The target was 6,7-dimethyl-8-ribityllumazine synthase from Actinomycetota.

Its sequence: MKKPKYESLRVGIVCSRFNEFVVNALLDGAKRGLTKHGVREKNVEVFWVPGAFEIPVMARLMAVSQKYDAIVALGAVIRGETAHFEYVAGPCAEGIMQVQLETLIPIGFGVLTVENVEQAAARSRPDDTNKGFEAAEVALEMVATMRRWK

The starting minibinder: MSKAELVRESLAVLRAVKREAPESPSLVTDAAFVLANAKLSDGSERWDDAVERWLVALREKFARWRRRKAAQ

A model of the two together, with the target as the first chain:
């Protein structure tokens, strides 16, 4: 039986502290997704930044460091709790996309943009529908896809 | 804990947070999140264990807030 191809992958996870309980739920999901596919716990590093606005710069530092084969970005932006929802959610997504394009390091996108806490809970369930779990799986699939393309 | 117990205890903490710390948006949001998950629980061991952990963490965060307030 072949060993899982992700066993040696190094994955960086960047989490925003804003709405920390939601983001911790997403982090639990992301770790389950990575473990499901054979990524070893010692090869996963987690970094916390104050909010979703800081995720792109941290992701860029991680991507250019050459320490990681993939990155997972986790956060939660809830409209009813920030005066500048549009100025955080959009720039975060655009910044992460730019980092991927500039560095060719895949970044799984698990930053929730929701209207309320109930929606956040529904998207961070402790099961495989968790958006952090899905973001981790997307990141791994993109590593495989890009390696096959090269 | 059962789902009913998790919902009851999570609601009690949310009510206490809203009464004592309405000016702390992070505590209110975290308490609301724990309650939402308690209500959504499918009864599985994974789900109920997660909610119990978050409830413990929420109580600890609230206790730290209370201590800081008492020191002012």
């Amino acid at each position: 039986m072949k060993k899982p191809k992700y066993e040696s992958l190094r994955v960086g996870i960047v989490c925003s502290r804003f709405n920390e309980f939601v983001v911790n739920a997403l982090l639990d999901g992301a770790k389950r997704g990575l473990t499901k596919h054979g990524v070893r716990e010692k090869n996963v590093e987690v970094f916390w930044v104050p909010g979703a606005f800081e995720i792109p710069v941290m992701a860029r530092l991680m991507a250019v460091s050459q320490k990681y084969d993939a990155i997972v970005a986790l956060g939660a932006v809830i409209r009813g709790e920030t005066a500048h929802f549009e100025y955080v959610a959009g720039p975060c997504a655009e910044g992460i996309m730019q980092v991927q394009l500039e560095t060719l390091i895949p970044i799984g996108f698990g930053v929730l943009t929701v209207e309320n806490v109930e929606q956040a809970a529904a998207r961070s369930r402790p099961d495989d529908t968790n958006k952090g779990f899905e973001a981790a799986e997307v990141a791994l699939e993109m590593v495989a896809t890009m390696r096959r393309w090269k | 804990m059962s789902k009913a117990e998790l919902v009851r205890e999570s609601l009690a903490v949310l009510r206490a947070v809203k009464r004592e710390a309405p000016e702390s948006p992070s505590l209110v949001t975290d308490a609301a999140f724990v309650l939402a998950n308690a209500k959504l629980s499918d009864g599985s061991e994974r789900w109920d264990d997660a909610v119990e952990r978050w409830l413990v963490a929420l109580r600890e965060k609230f206790a730290r807030w209370r201590r800081r307030k008492a020191a002012q």

Every structure and binding effect described here was computed, not measured.

We began with two edits to the binder, D30E+L58F. Asp30 and Leu58 both rested on the target's Phe21, with Asp30 near the like charge of target Glu20. Predicted binding after this pair fell sharply. The variant could not be placed reliably, so crowding around Phe21 was only a guess, and the start remained the parent sequence.

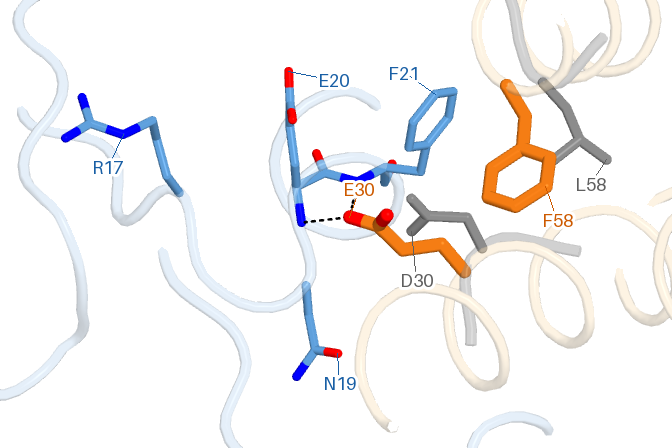
D30E+L58F near target Glu20 and Phe21, with old side chains gray, new ones orange and target residues blue. Throughout, dashed lines are the polar contacts of just the one model drawn; some don't hold up in repeat predictions, and the text doesn't count them.

Next came R15E+P25R, where neither Arg15 nor Pro25 had held a steady contact. Placed in the parent sequence, these edits shifted modelled binding favorably, and both were carried forward. Glu15 stayed off the target, while Arg25 grazed its Gly80 and Glu81. A positive charge near Glu81 may have helped, but such light contact explained little.

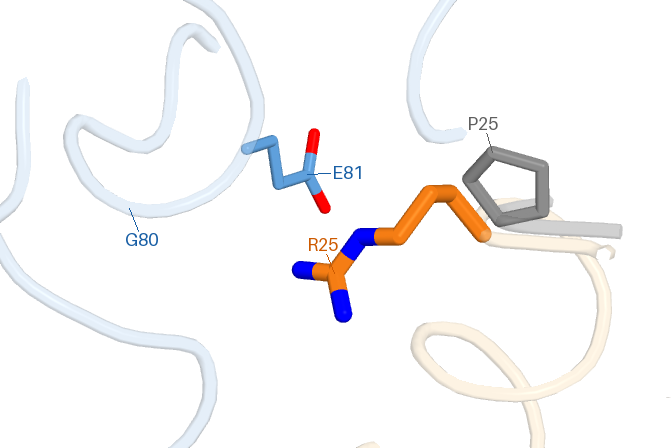
P25R beside target Gly80 and Glu81.

In D30A+R46Y, we replaced Asp30, on target Phe21, and Arg46, which lay against target Pro126 near the positive charge of target Arg32. The predicted affinity trailed that of the parent sequence. Ala30 still met Phe21, and Tyr46 kept Pro126 and hydrogen-bonded to that arginine, but the binder's Trp54 left Phe21. Removing two apparent charge repulsions was evidently not enough.

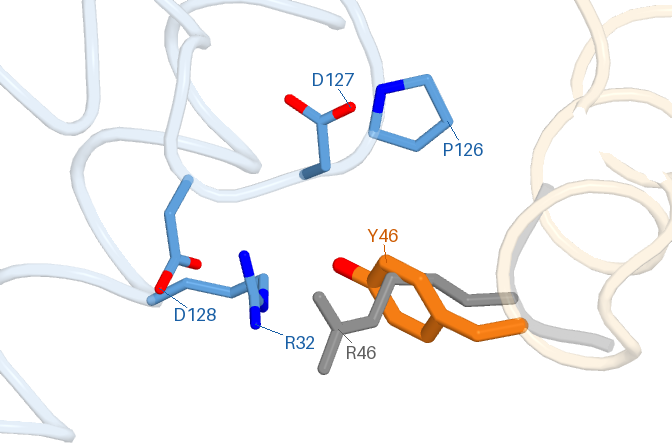
R46Y with target Arg32 and Pro126.

Then we tried R25W+L58G. Arg25 had brushed the target's Gly80 and Glu81, and Leu58 had leaned on its Phe21. Computed binding was about unchanged, so we kept the parent sequence. Trp25 spread over target Phe18, Ile78, Gly80 and Glu81 and hydrogen-bonded to Asn19, while Gly58 nearly lost Phe21. A gain and a loss may have cancelled.

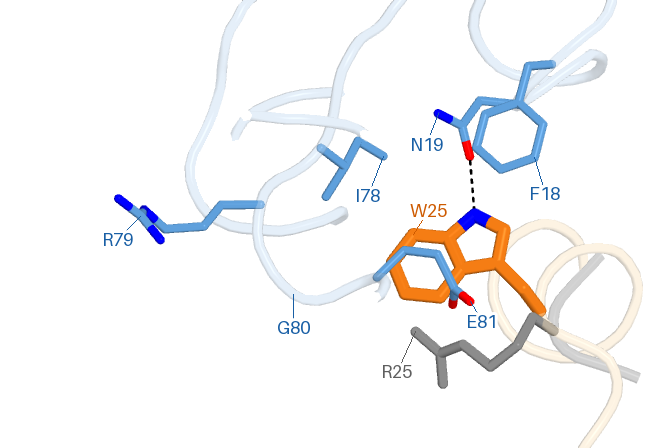
R25W among target Phe18, Asn19, Ile78, Gly80 and Glu81.

F33D+L58Y changed Phe33, seated among target Phe21, Val22, Ala25, Val117 and Ala121, along with Leu58, beside Phe21. In the parent sequence, this pair made predicted binding far weaker. No dependable bound arrangement emerged. Burying a carboxylate in a hydrophobic patch was probably costly, though Tyr58 could have contributed.

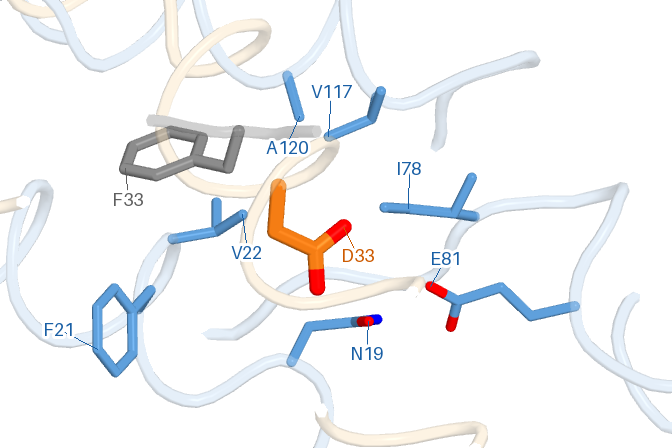
F33D, laid onto the earlier design's pose, near target Phe21, Val22 and Val117.

With R46A+A57I, we changed Arg46, against target Pro126, and Ala57, against target Phe21. The expected affinity fell below that of the parent sequence. Ala46 made no lasting contact and the binder's Ala50 also lost Pro126, while Ile57 stayed on Phe21. The binder's third helix may have shifted, through either edit.

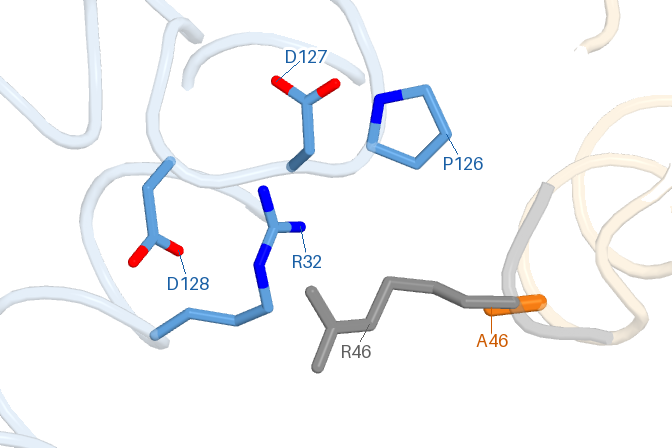
R46A near target Arg32 and Pro126.

The next step was A32R+N37Q, on the second helix. Ala32 had touched target Val117, and Asn37 had only just reached target Ala121 and Pro126. Predicted binding improved greatly, and this became the parent sequence. The binder's Arg32 kept Val117 and formed a salt bridge with target Glu118. Gln37 lay against Ala121 and hydrogen-bonded to the backbones of target Ala121 and Ser124. The longer side chains apparently reached polar partners the shorter ones could not, outweighing a few hydrophobic contacts lost elsewhere.

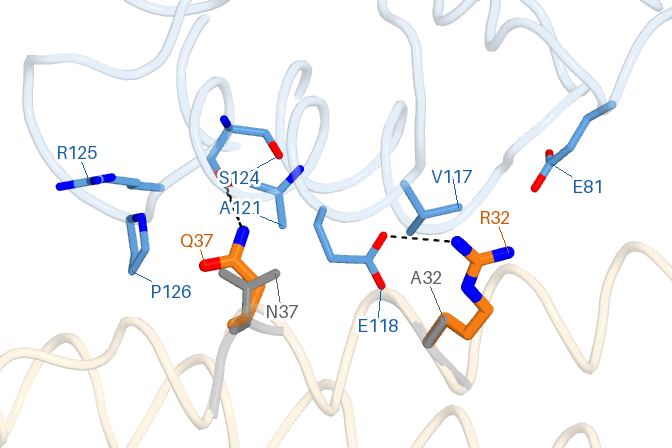
A32R+N37Q with target Val117, Glu118, Ala121 and Ser124.

R25L+R46E removed two binder arginines, Arg25 at the fringe of target Glu81 and Arg46 near the target's Arg32. These edits left modelled binding roughly where it was and were not kept. Leu25 rested on Glu81, and Glu46 found no steady partner. Neither charge seemed essential, unless their effects offset each other.

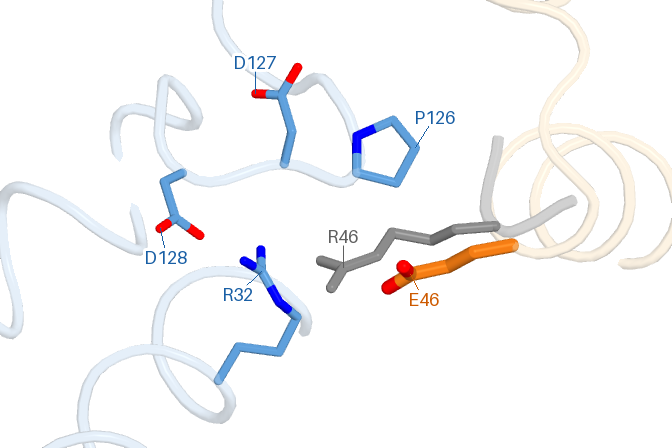
R46E near target Arg32 and Pro126.

We then made D30M+A36L, where Asp30 had met target Phe21 and Ala36 had met target Glu118. The predicted affinity lagged far behind that of the parent sequence. Met30 retained Phe21 and Leu36 added target Val117 and Ala121, but the binder's Leu40 lost target Ala122. The added bulk may have pushed the helix out of its seat.

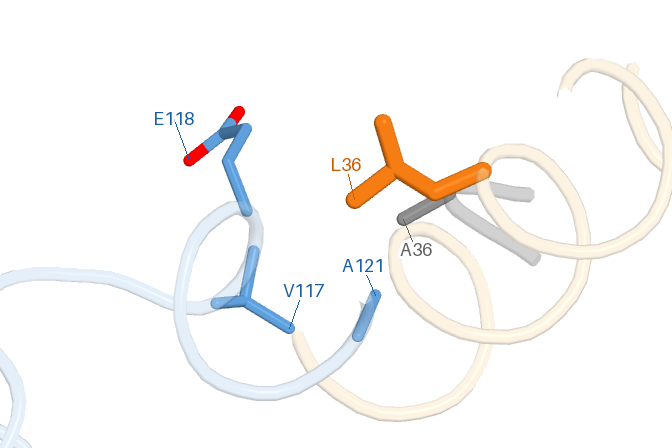
A36L against target Val117, Glu118 and Ala121.

T29D+Q37V addressed two hydrogen-bonding residues: Thr29, bonded to target Glu81, and Gln37, bonded to the target backbone at Ala121 and Ser124. Computed binding weakened. Asp29 and Val37 still touched target Val117 and Ala121, respectively, but those hydrogen bonds were gone. That loss was a likely cause, perhaps compounded by an acid placed near Glu81.

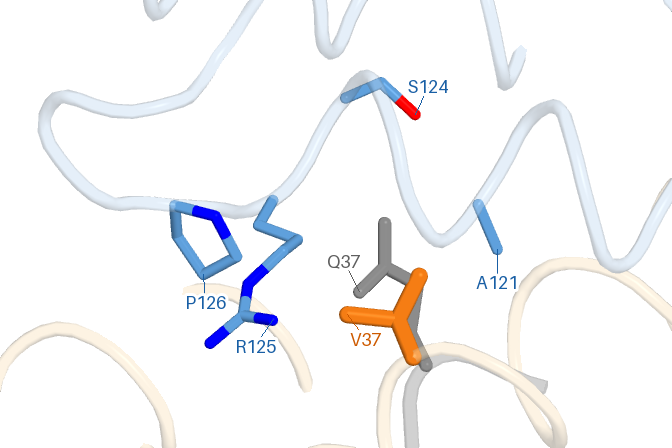
Q37V beside target Ala121 and Ser124.

In T29K+L58Q, we again replaced Thr29, the partner of target Glu81, now along with Leu58, on target Phe21. The pair moved the parent sequence's predicted binding downward. Lys29 hydrogen-bonded to target Asn19 instead, Gln58 remained on Phe21, and the binder's Phe33 lost target Ala25. Threonine's short hydroxyl side chain may suit Glu81 better than a long, charged one.

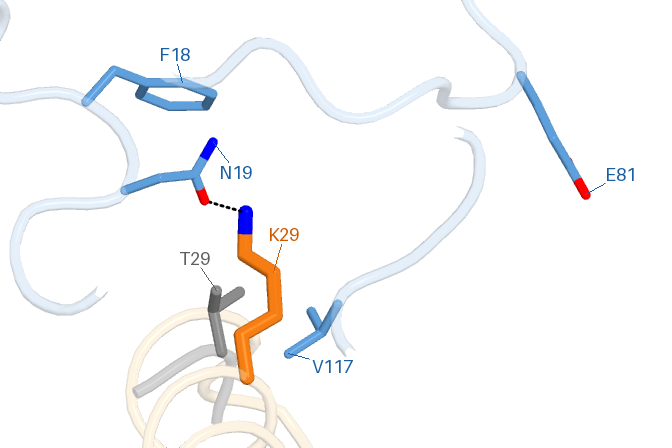
T29K among target Asn19, Glu81 and Val117.

R32H+A36K changed both binder residues on target Glu118, the salt-bridging Arg32 and the small Ala36. The modelled affinity was lower than that of the parent sequence. His32 kept only target Val117, Lys36 took over the bridge, and the binder's Leu40 lost target Ala122. The charge pair apparently could not simply be moved one helical turn along.

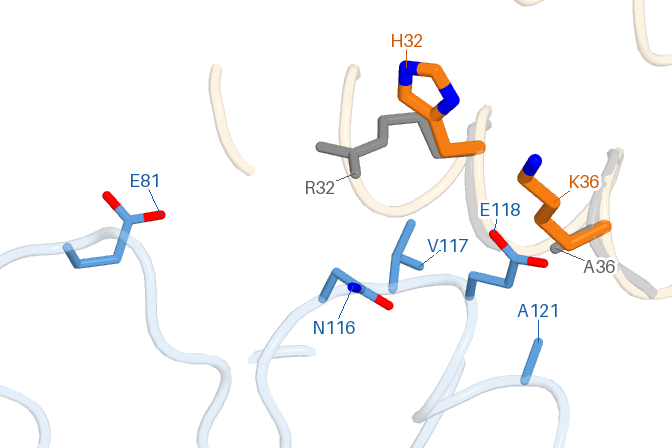
R32H+A36K beside target Val117 and Glu118.

Next, W47S+W54M replaced two tryptophans on the third helix. Trp47 had covered target Arg125 and Pro126, and Trp54 target Ala25 and Pro126. Predicted binding improved, and both edits entered the parent sequence. Ser47 and Met54 only skimmed the target, yet the binder's Phe33 regained target Val117, and the backbone of its Leu40 hydrogen-bonded to target Arg125. Shedding bulk may have let the second helix settle more closely.

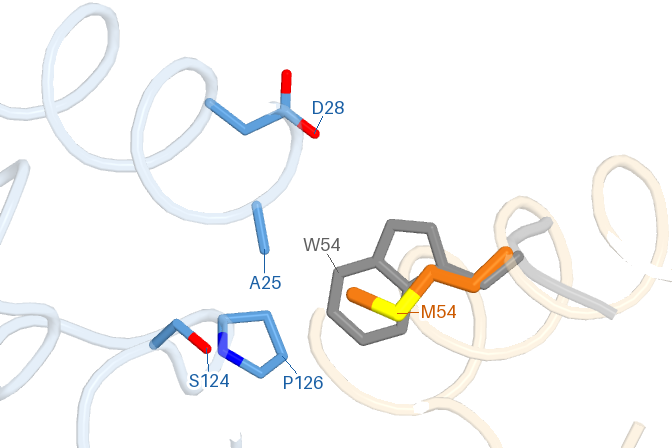
W54M near target Ala25 and Pro126.

F33A+R46I altered Phe33, in the target's hydrophobic patch, and Arg46, near the target's Arg32. Placed in the parent sequence, they cut expected binding severely. Ala33 merely grazed target Val22 and Val117, and Ile46 held no contact. Since Glu46 had been tolerated earlier, the missing aromatic ring was the likelier cause.

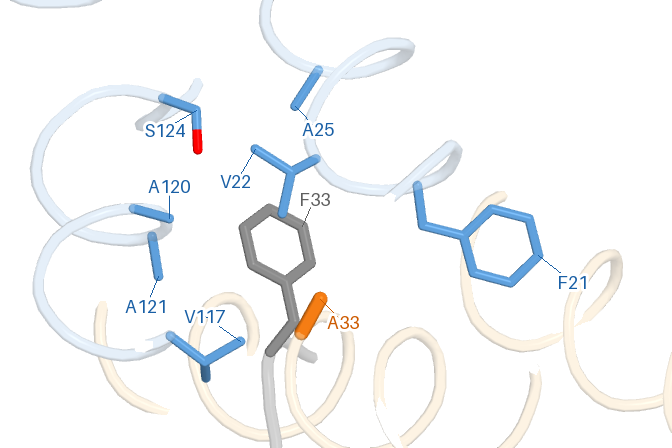
F33A among target Phe21, Val22, Ala25, Val117 and Ala121.

Then came R32P+A57V. The binder's Arg32 by now bridged both target Glu81 and Glu118, and Ala57 touched target Phe21. The predicted affinity fell short of the parent sequence's. Val57 kept Phe21, but Pro32 lost both salt bridges and scarcely reached target Val117. Proline may also have strained the helix.

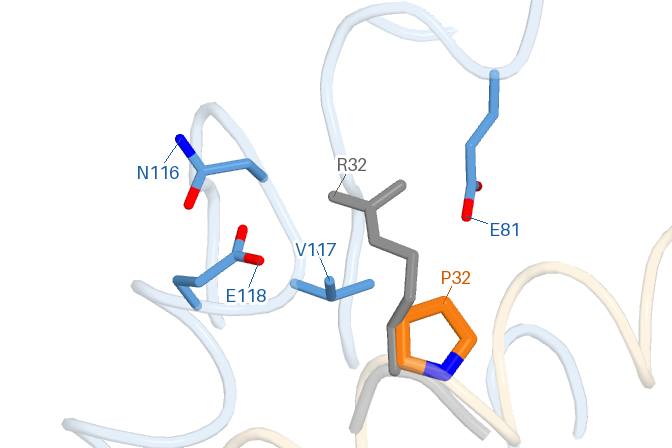
R32P near target Glu81, Val117 and Glu118.

R32E+A50L changed the same bridging arginine, together with Ala50, on target Pro126. Computed binding declined. Leu50 kept Pro126 and Glu32 kept target Val117, but the salt bridges vanished, and the binder's Ala36 left target Glu118. A negative charge between two target glutamates was probably repelled.

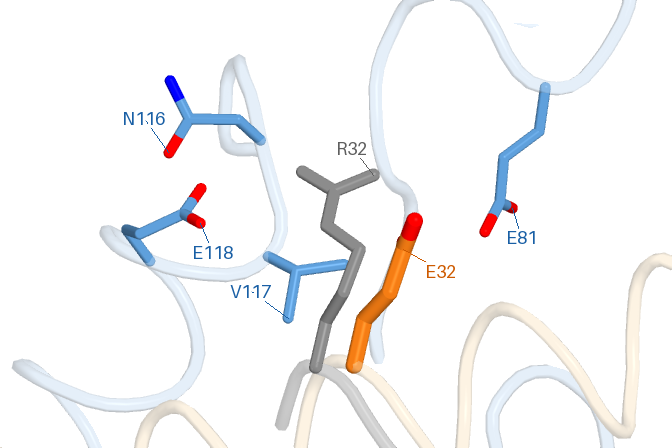
R32E near target Glu81, Val117 and Glu118.

With A36F+K61L, we replaced Ala36, against target Glu118, and Lys61, at the edge of target Phe21. The pair shifted the parent sequence's predicted binding unfavorably. Phe36 added target Val117 and Leu61 settled on Phe21, but the binder's Arg32 lost its bridge to target Glu81. The large ring may have disturbed that neighboring arginine.

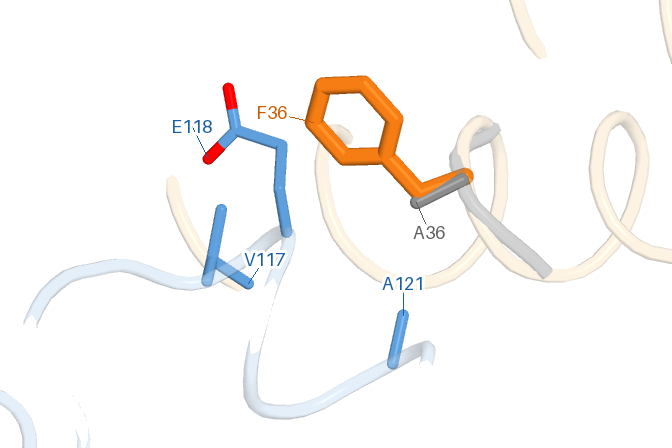
A36F against target Val117 and Glu118.

A36V+A50G changed two alanines, Ala36 on target Glu118 and Ala50 on target Pro126. The expected affinity again trailed that of the parent sequence. Val36 added target Ala121 and the binder's Arg46 bridged to target Asp128, but Gly50 almost lost Pro126, and the binder's Arg32 let go of target Glu81. Even valine may have been too large, or glycine may have loosened its helix.

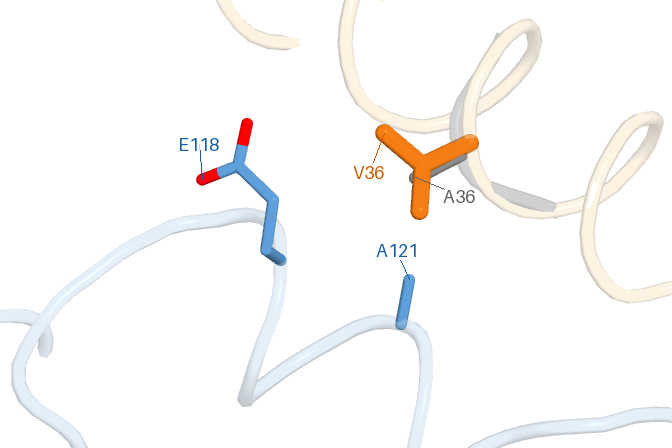
A36V beside target Glu118 and Ala121.

The best design overall carried R15E+P25R, A32R+N37Q and W47S+W54M. It was predicted to bind far better than the start, with a confidently modelled interface.

Its sequence: MSKAELVRESLAVLEAVKREAPESRSLVTDARFVLAQAKLSDGSERSDDAVERMLVALREKFARWRRRKAAQ

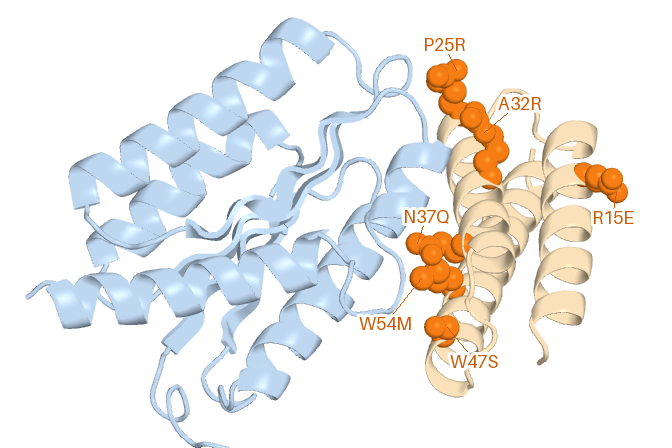
The final complex, with the target pale blue, the binder pale orange and the side chains that differ from the start as orange spheres.

So what did this target want? Edits always came in pairs, so each position's role was an inference. The predictions favored an interface carried by the binder's second helix, with an aromatic Phe33 in the hydrophobic patch formed by target Phe21, Val22, Ala25, Val117 and Ala121, and with Val34 and Leu40 adding hydrophobic contact. Around that core they favored well-placed polar groups: Arg32 between target Glu81 and Glu118, Thr29 bonded to Glu81, and Gln37 reaching target Ser124. Binder position 25, near Glu81, was more permissive.

The predictions also favored keeping alanine at binder positions 36, 50 and 57, keeping Asp30 despite the nearby target Glu20, and using smaller residues than tryptophan at 47 and 54. They argued against acids at 29, 32 or 33, aromatic rings at 58, and bulk added merely to touch more of the target.